A binder for this site on the (2Fe-2S) ferredoxin domain-containing protein from Kallipyga had to cover nonpolar side chains while accommodating the many acidic ones around them, on a largely helical surface. The starting point was a 69-residue minibinder. All structures and outcomes here were computed, not measured, and may be mistaken.

Target (possibly one domain of the protein): MDVKICTGAKCTLYGASGIIESLEDLQENLHDYPGIPADAVLNIEIIRCDRRCKEKKVSPLVFVDDVPFENAKVPELMEAILNGLEKEKA

Starting binder: SSEIDKVIDIIKKMIDKYDFPPSAVKDIEDLIEYAQKKDMSPEKVIIIAAVIFGKDNKKFILKLLKKLN

The predicted pose of the binder on its target:
């Protein structure tokens, strides 16, 4: 699974930092959580400015396996990530 | 959904008991709202809460909520 976090423009810095921290904690402890396949992999990538980020209407912008989440919130992102990981070689 | 209500109650007690940063409290409040709207599985609510609370309470939260399962 690939999660891409747009950190374009300074205005998203604080929100993106919190999301990145939560995702890194999930990645580090991925197999401590129930329901995650033993061979599941979470990849986190910081991407540069997407055109949508320049408008600042969509920050924070996160892609979960190319599915965009605009004005992303931690619970929604985590649910999408967990659901996607459960499907990987389940 | 009574199981999800029990999980939400425990999470609210954790917020009252510990002095979490405002950003973590906001993320938890968003979790509660989202979970109620979507009828999220109690297991997923527990996992997401553990990630948000992070560092100090993750193992305790996971163990406590599973025992109340």
């Amino acid at each position: 699974m690939d999660v891409k976090i747009c950190t374009g423009a300074k205005c998203t810095l604080y929100g993106a930092s919190g999301i990145i921290e939560s995702l890194e904690d999930l990645q580090e402890n991925l197999h401590d959580y129930p329901g995650i396949p033993a061979d599941a992999v979470l990849n986190i990538e910081i991407i540069r400015c997407d055109r949508r980020c320049k408008e600042k209407k969509v920050s924070p912008l996160v892609f979960v396996d190319d599915v965009p989440f605009e004005n992303a919130k931690v619970p929604e992102l985590m649910e999408a990530i967990l659901n996607g990981l459960e499907k990987e070689k389940a | 959904s009574s199981e999800i209500d029990k999980v939400i109650d425990i999470i609210k007690k954790m917020i009252d008991k510990y002095d979490f940063p405002p950003s973590a409290v906001k993320d938890i409040e968003d979790l509660i709202e989202y979970a109620q709207k979507k009828d999220m599985s109690p297991e997923k609510v527990i996992i997401i809460a553990a990630v948000i609370f992070g560092k100090d309470n993750k193992k305790f939260i996971l163990k406590l909520l599973k025992k109340l399962n």

Binder helix 2 lay along the target's Val74, Pro75, Glu76 and Glu79. Helix 3 covered a nonpolar patch that included Leu26, Tyr33, Met78 and Leu82, and helix 4 reached Asn29 and Tyr33. Each design applied two edits to the running best, initially the starting binder, and was compared with it.

## Design 1

The p.Leu31Phe, p.Ile52Phe form of the binder was predicted to grip the target less tightly. Phe31, in helix 2, still touched the target's Pro75, while Phe52, in helix 3, left Val74 for that same proline. Binder Asp27 and Asp30 lost their contacts, suggesting that the bulkier rings displaced helix 2. Neither edit was kept.

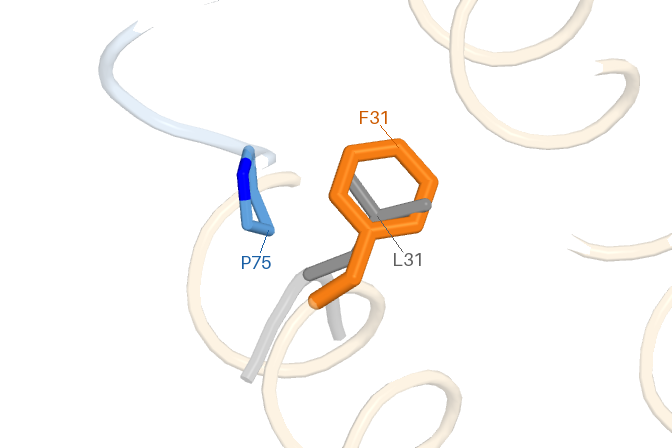
Binder edit p.Leu31Phe beside target Pro75, with the old side chain gray, the new one orange and target residues blue. Here and below, any dashes link polar atoms that lie close in one sampled model; some don't hold up in repeat predictions, and the text doesn't count them.

## Design 2

Together, p.Glu43Lys and p.Val51Ile in helix 3 were expected to leave affinity about intact. Ile51 met the same target residues as valine (Ser22, Leu26, Tyr33 and Met78), so the patch apparently tolerated an extra methyl group. Glu43 had only grazed the target's Pro34, and lysine made no lasting contact. The running best was unchanged.

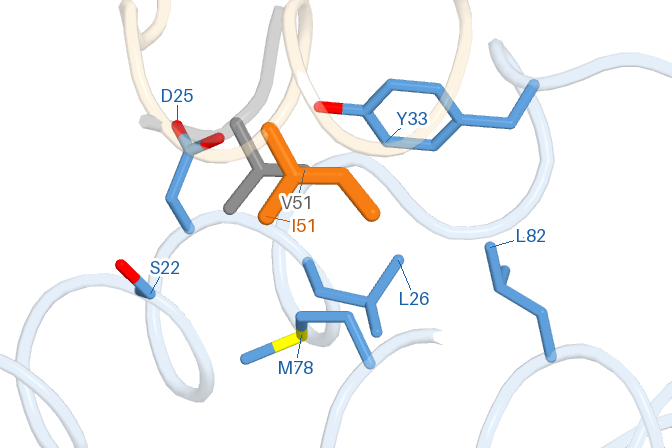
Binder edit p.Val51Ile with target Ser22, Leu26, Tyr33, Met78 and Leu82.

## Design 3

For p.Leu31Lys with p.Ile47Leu, the predicted consequence for complex formation was a large loss. Binder Leu31 had rested on the target's Pro75, and Ile47 on Tyr33, Pro34 and Leu82. The new complex could not be modelled reliably. A charge at a nonpolar contact was a plausible cause, though altered branching at position 47 may have contributed. Both edits were dropped.

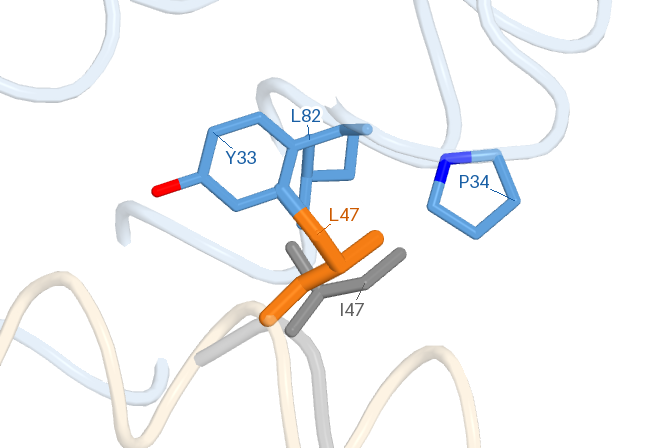
Binder edit p.Ile47Leu with target Tyr33, Pro34 and Leu82.

## Design 4

Upon p.Lys58Phe and p.Lys66Thr in helix 4, the complex was predicted to form about as readily. Phe58 retained lysine's contacts with the target's Asn29 and Tyr33 and added Asp32, while binder Lys55 gained a salt bridge to target Asp25. Thr66 gave up a marginal contact with Pro34. A ring could apparently replace the lysine chain without net benefit, and neither edit was adopted.

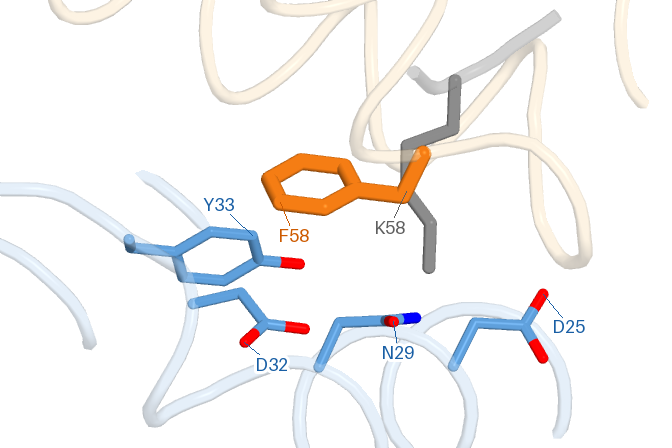
Binder edit p.Lys58Phe with target Asp25, Asn29, Asp32 and Tyr33.

## Design 5

When p.Asp30Asn and p.Tyr34Glu were put into helix 2, predicted affinity fell. Binder Tyr34 had lain against the target's Glu76 and Glu79, hydrogen bonding to the latter. Glutamate held neither contact, as might be expected of an acid facing acids. Asn30 only brushed Lys73 and Pro75, where aspartate had sat against the proline. The pair was discarded.

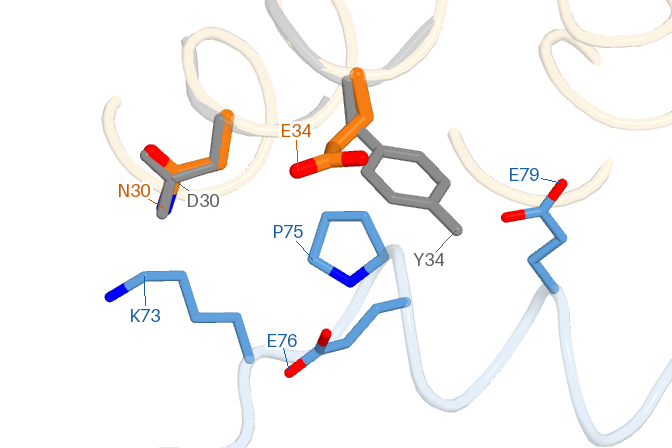
Binder edits p.Tyr34Glu and p.Asp30Asn with target Lys73, Pro75, Glu76 and Glu79.

## Design 6

The p.Glu43Lys, p.Lys44Arg form was predicted to grip the target about as tightly. In helix 3, Arg44 preserved lysine's hydrogen bond to the target's Asn83 and salt bridge to Glu86, and also touched Leu82. Lys43 again found no steady partner. Either basic residue seemed to serve at position 44, and the starting binder remained the running best.

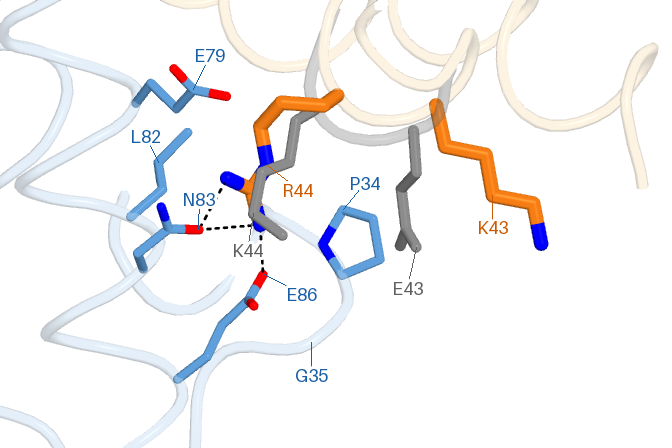
Binder edits p.Lys44Arg and p.Glu43Lys with target Pro34, Leu82, Asn83 and Glu86.

## Design 7

Combining p.Met40Glu and p.Lys58Arg in the binder was expected to raise affinity. Arg58 kept lysine's contacts with the target's Asn29 and Tyr33, and added salt bridges to Asp25 and Asp32 and a hydrogen bond to Asn29. Its broad guanidinium group can serve several acceptors at once. Glu40, in the loop before helix 3, replaced methionine's contact with target Glu79 by a close approach of like charges. Arginine was therefore the likelier source of the gain, although it was not tested alone. Both edits entered the running best.

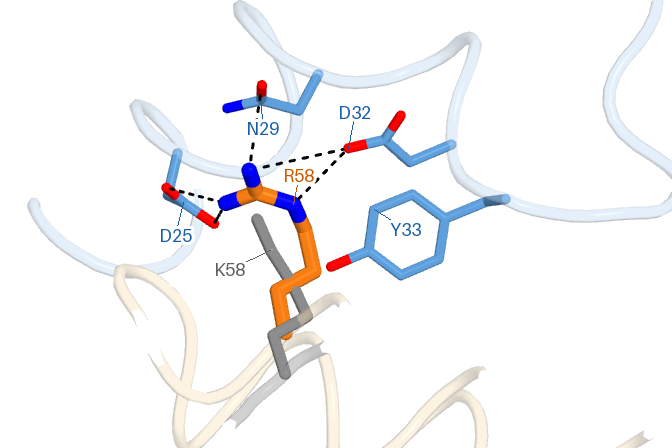
Binder edit p.Lys58Arg with target Asp25, Asn29, Asp32 and Tyr33.

## Design 8

The computed effect of p.Arg58Lys with p.Leu65Glu on complex formation was a loss. Lys58 still engaged the target's Asn29 and Asp32 but no longer Asp25 or Tyr33. Glu65, also in helix 4, stayed against Pro34, though a carboxylate is a poorer partner than leucine for that ring. The result was consistent with a preference for arginine without isolating it. Neither edit was retained.

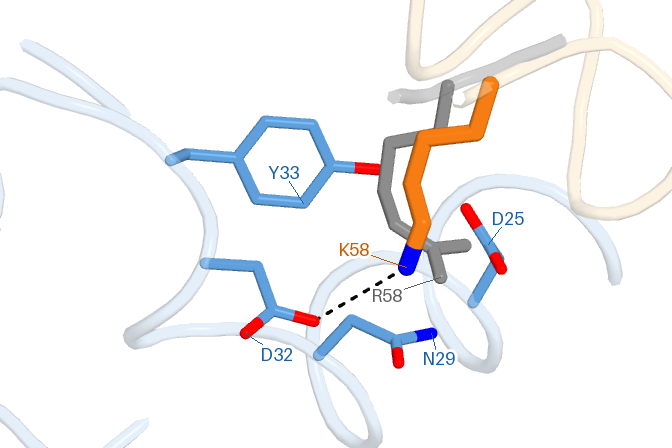
Binder edit p.Arg58Lys with target Asp25, Asn29, Asp32 and Tyr33.

## Design 9

After p.Asp27Asn and p.Leu65Ala, the complex was predicted to form less readily. Asn27 touched the target's Val74 as aspartate had, but Ala65 was apparently too short to reach Pro34. Binder Ala50 also lost target Tyr33, and the Ile52 backbone lost its hydrogen bond to target Ser22. Design 7 remained the running best.

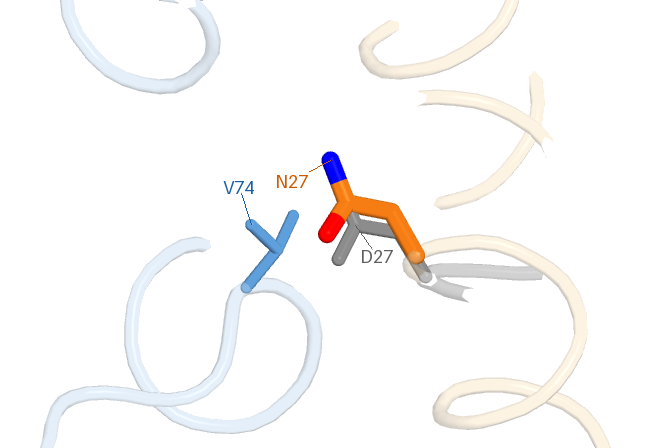
Binder edit p.Asp27Asn with target Val74.

## Design 10

With p.Asp30Met and p.Lys55Leu in the binder, predicted affinity fell sharply. Met30 kept the target's Pro75 but lost Lys73. Lys55, in the loop after helix 3, had formed a salt bridge with target Glu21 and a backbone hydrogen bond with Asp25, whereas leucine merely skimmed Asp25. Each edit removed a charge that complemented its surroundings, which probably explained the decline. Both were rejected.

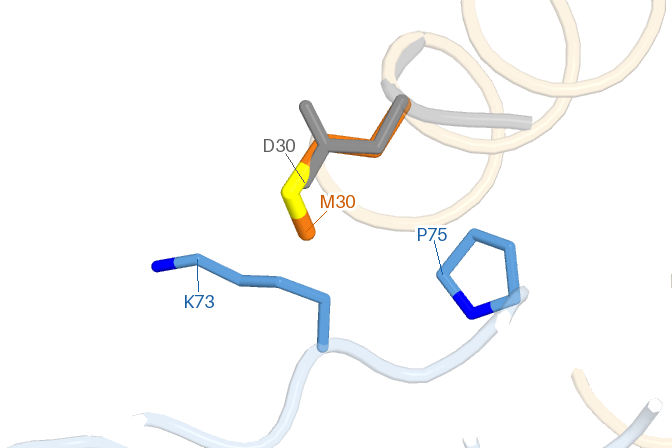
Binder edit p.Asp30Met with target Lys73 and Pro75.

## Design 11

The p.Asp30Arg, p.Ile52Trp form was predicted to grip the target far less tightly. No dependable arrangement of the complex emerged. Arginine would have brought a positive charge near the target's Lys73, and tryptophan a large ring where isoleucine had fitted against Val74. Either could have been disruptive, and neither was kept.

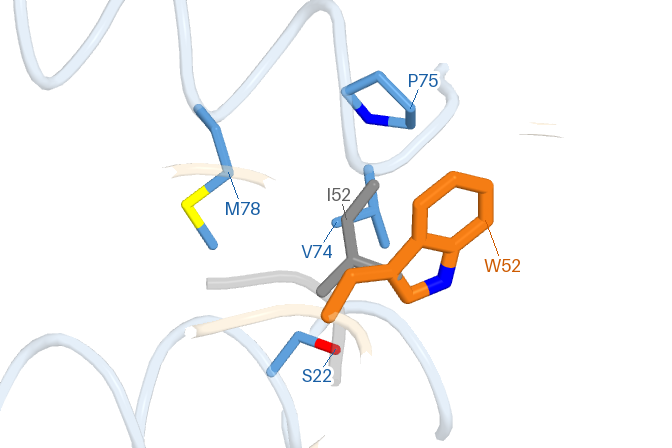
Binder edit p.Ile52Trp with target Ser22, Val74, Pro75 and Met78.

## Design 12

Introducing p.Asp27Lys and p.Leu31Gly into helix 2 was expected to lower affinity greatly. The original residues had contacted the target's Val74 and Pro75, respectively, and the edited binder could not be placed with confidence. Glycine removed a nonpolar side chain and tends to destabilize helices, while the charge reversal may have added to the cost. The running best stood.

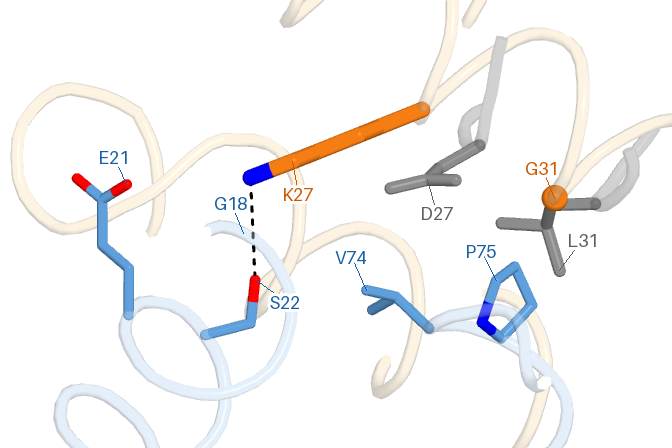
Binder edits p.Asp27Lys and p.Leu31Gly with target Glu21, Ser22, Val74 and Pro75.

## Design 13

For p.Lys55Tyr with p.Leu62Arg, the predicted consequence for complex formation was a loss. Tyr55 traded the target's Glu21 and Asp25 for Asn29. Arg62, in helix 4, formed a salt bridge with Asp32 but gave up leucine's contact with Tyr33. The new ion pair evidently did not repay what was lost, and the edits were set aside.

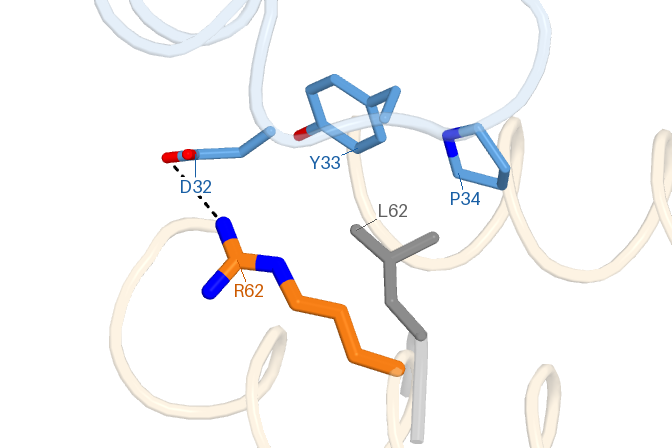
Binder edit p.Leu62Arg with target Asp32, Tyr33 and Pro34.

## Design 14

Upon p.Glu40Gln and p.Leu62Ile, the modelled complex formed less readily. Gln40 removed the like charge beside the target's Glu79, but Ile62 held neither Asp32 nor Tyr33. Binder Val51 also lost target Leu26 and Leu82. Isoleucine branches closer to the backbone than leucine, and that shape may have outweighed any electrostatic relief. Neither edit was carried forward.

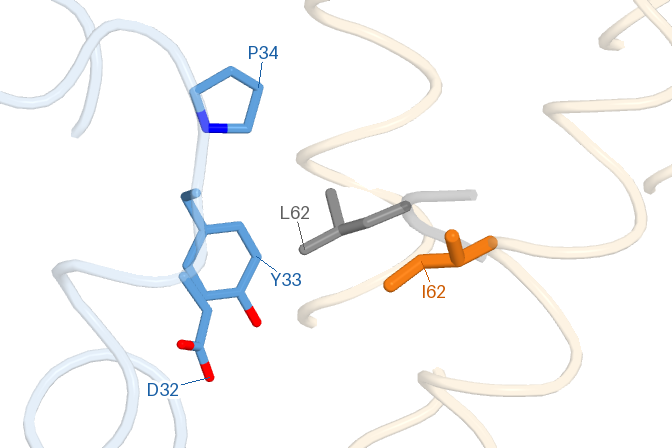
Binder edit p.Leu62Ile with target Asp32, Tyr33 and Pro34.

## Design 15

When p.Ala50Pro and p.Lys59Met were put into the binder, predicted affinity dropped steeply. Ala50 had touched the target's Tyr33, while Lys59, in helix 4, had scarcely reached Asp32. The new binding geometry was uncertain. Proline lacks a backbone amide hydrogen and probably distorted helix 3, making it the stronger suspect. Both edits were discarded.

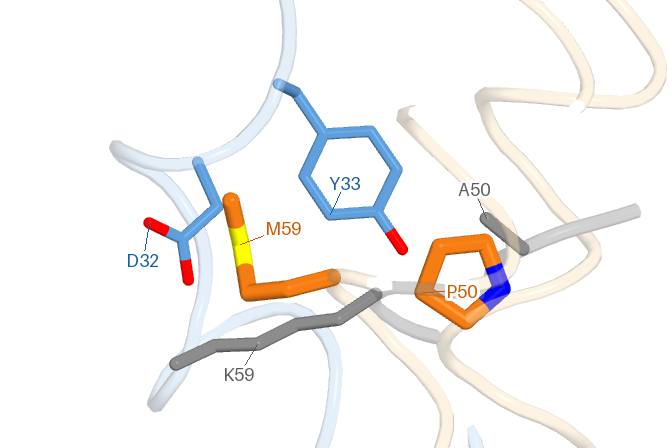
Binder edits p.Ala50Pro and p.Lys59Met with target Asp32 and Tyr33.

## Design 16

The p.Asp27Ser, p.Val51Leu form was predicted to hold the target less tightly. Ser27 still met the target's Val74, and Leu51 kept all of valine's partners. Nearby, however, binder Ala50 lost Tyr33, Ile52 lost its backbone bond to Ser22, and Lys55 switched its salt bridge from Glu21 to Glu28. Leucine may have shifted helix 3, but the contacts did not settle the cause. The pair was dropped.

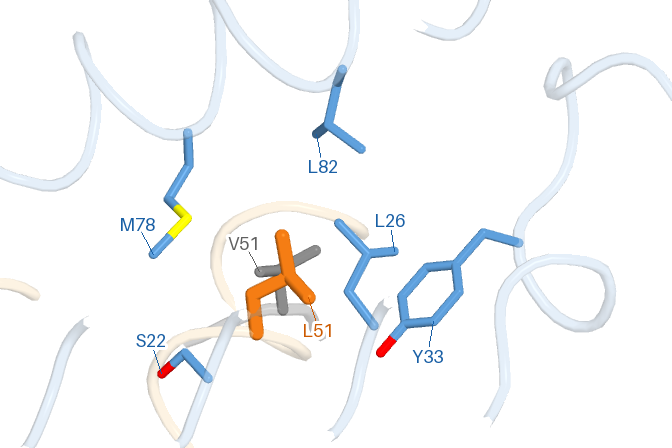
Binder edit p.Val51Leu with target Ser22, Leu26, Tyr33, Met78 and Leu82.

## Design 17

Together, p.Glu40Leu and p.Phe53Leu in the binder were expected to raise affinity. Leu40 made only slight contact with the target's Glu79 but removed the negative charge beside it. Relief of repulsion was plausible, although glutamine had offered the same in the unfavorable pairing of design 14. Position 53, in helix 3, had no steady target contact before or after, so the contacts could not explain any contribution from it. Both edits joined the running best.

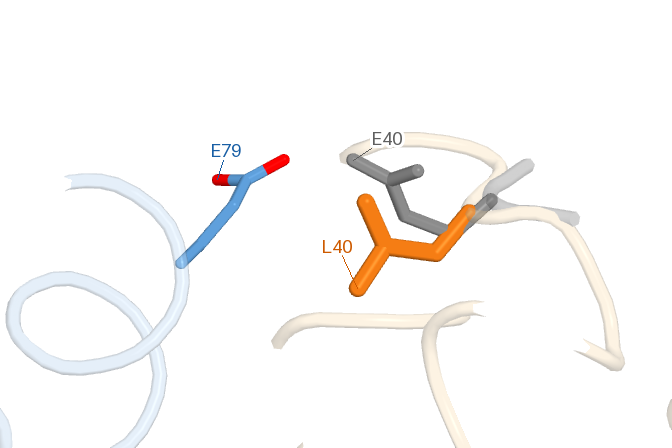
Binder edit p.Glu40Leu with target Glu79.

## Design 18

The computed effect of p.Ile52Val with p.Arg58Asn on complex formation was a large loss. Val52 retained only glancing contact with the target's Ser22 and Val74. Asn58 still touched Asn29 and hydrogen bonded to Tyr33, but the salt bridges to Asp25 and Asp32 disappeared. Both shorter side chains seemed to lack the necessary reach, and neither was kept.

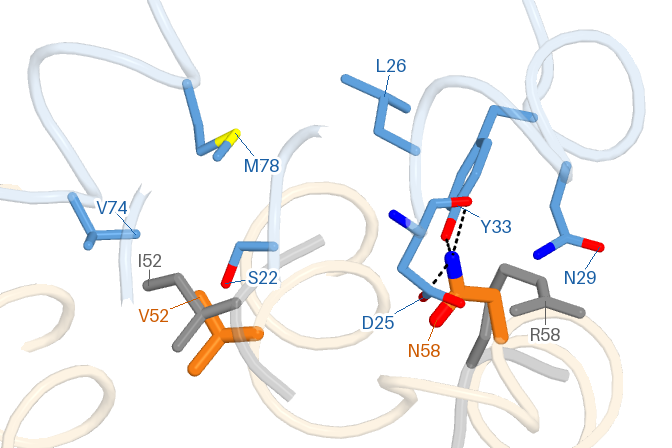
Binder edits p.Arg58Asn and p.Ile52Val with target Ser22, Asp25, Asn29, Tyr33 and Val74.

## Design 19

After p.Arg58Thr and p.Leu62Thr, the complex was predicted to form far less readily. Thr58 retained only the target's Tyr33, while Thr62 lost that ring and hardly reached Asp32. Binder Asp30 also lost its salt bridge to target Lys73. Short, beta-branched residues probably weakened both the polar and nonpolar contacts of helix 4. The edits were rejected.

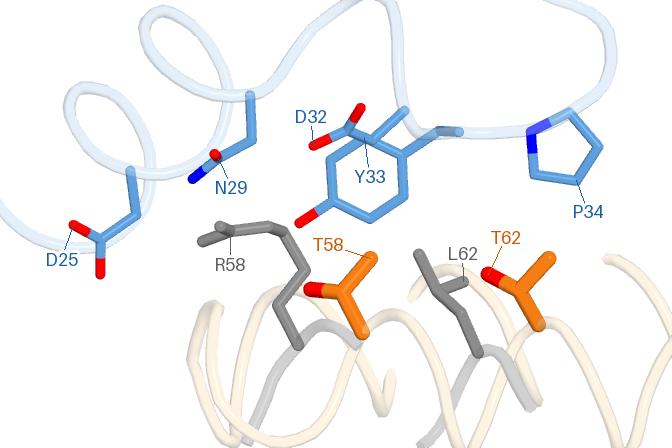
Binder edits p.Arg58Thr and p.Leu62Thr with target Asp25, Asn29, Asp32, Tyr33 and Pro34.

## What the predictions favored

Design 17 was the overall best, carrying p.Met40Leu, p.Phe53Leu and p.Lys58Arg relative to the start. Its predicted binding was far better than the starting binder's, and its interface was modelled with confidence.

Final binder: SSEIDKVIDIIKKMIDKYDFPPSAVKDIEDLIEYAQKKDLSPEKVIIIAAVILGKDNRKFILKLLKKLN

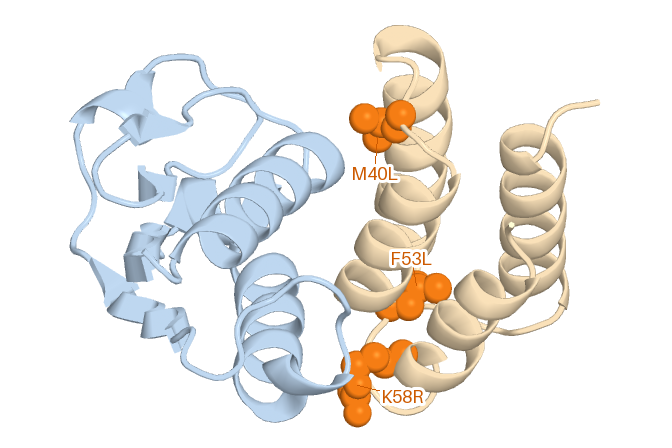
The final complex, with the target pale blue, the binder pale orange and side chains that differ from the start as orange spheres.

Because edits came in pairs, individual preferences remained inferences. The predictions favored a closely fitted nonpolar center: binder Ile47, Ala50 and Val51 (or isoleucine) over the target's Tyr33 and its hydrophobic neighbors, Leu31 and Ile48 on Pro75, Ile52 on Val74, Leu62 on Tyr33, and Leu65 on Pro34.

Around that center, they favored complementary polar groups: binder Arg58 spanning the target's Asp25, Asn29 and Asp32, lysine or arginine at position 44 for Asn83 and Glu86, Lys55 near Glu21 and Asp25, Asp30 beside Lys73, and Tyr34 against Glu76 and Glu79. Asp27 was best left in place beside Val74, while positions 43 and 66 appeared tolerant.

The changes to avoid were acids facing the target's Glu79 and, in the binder, large rings at position 52, charge or glycine at 31, short side chains at 58, beta-branching at 62, and proline within helix 3.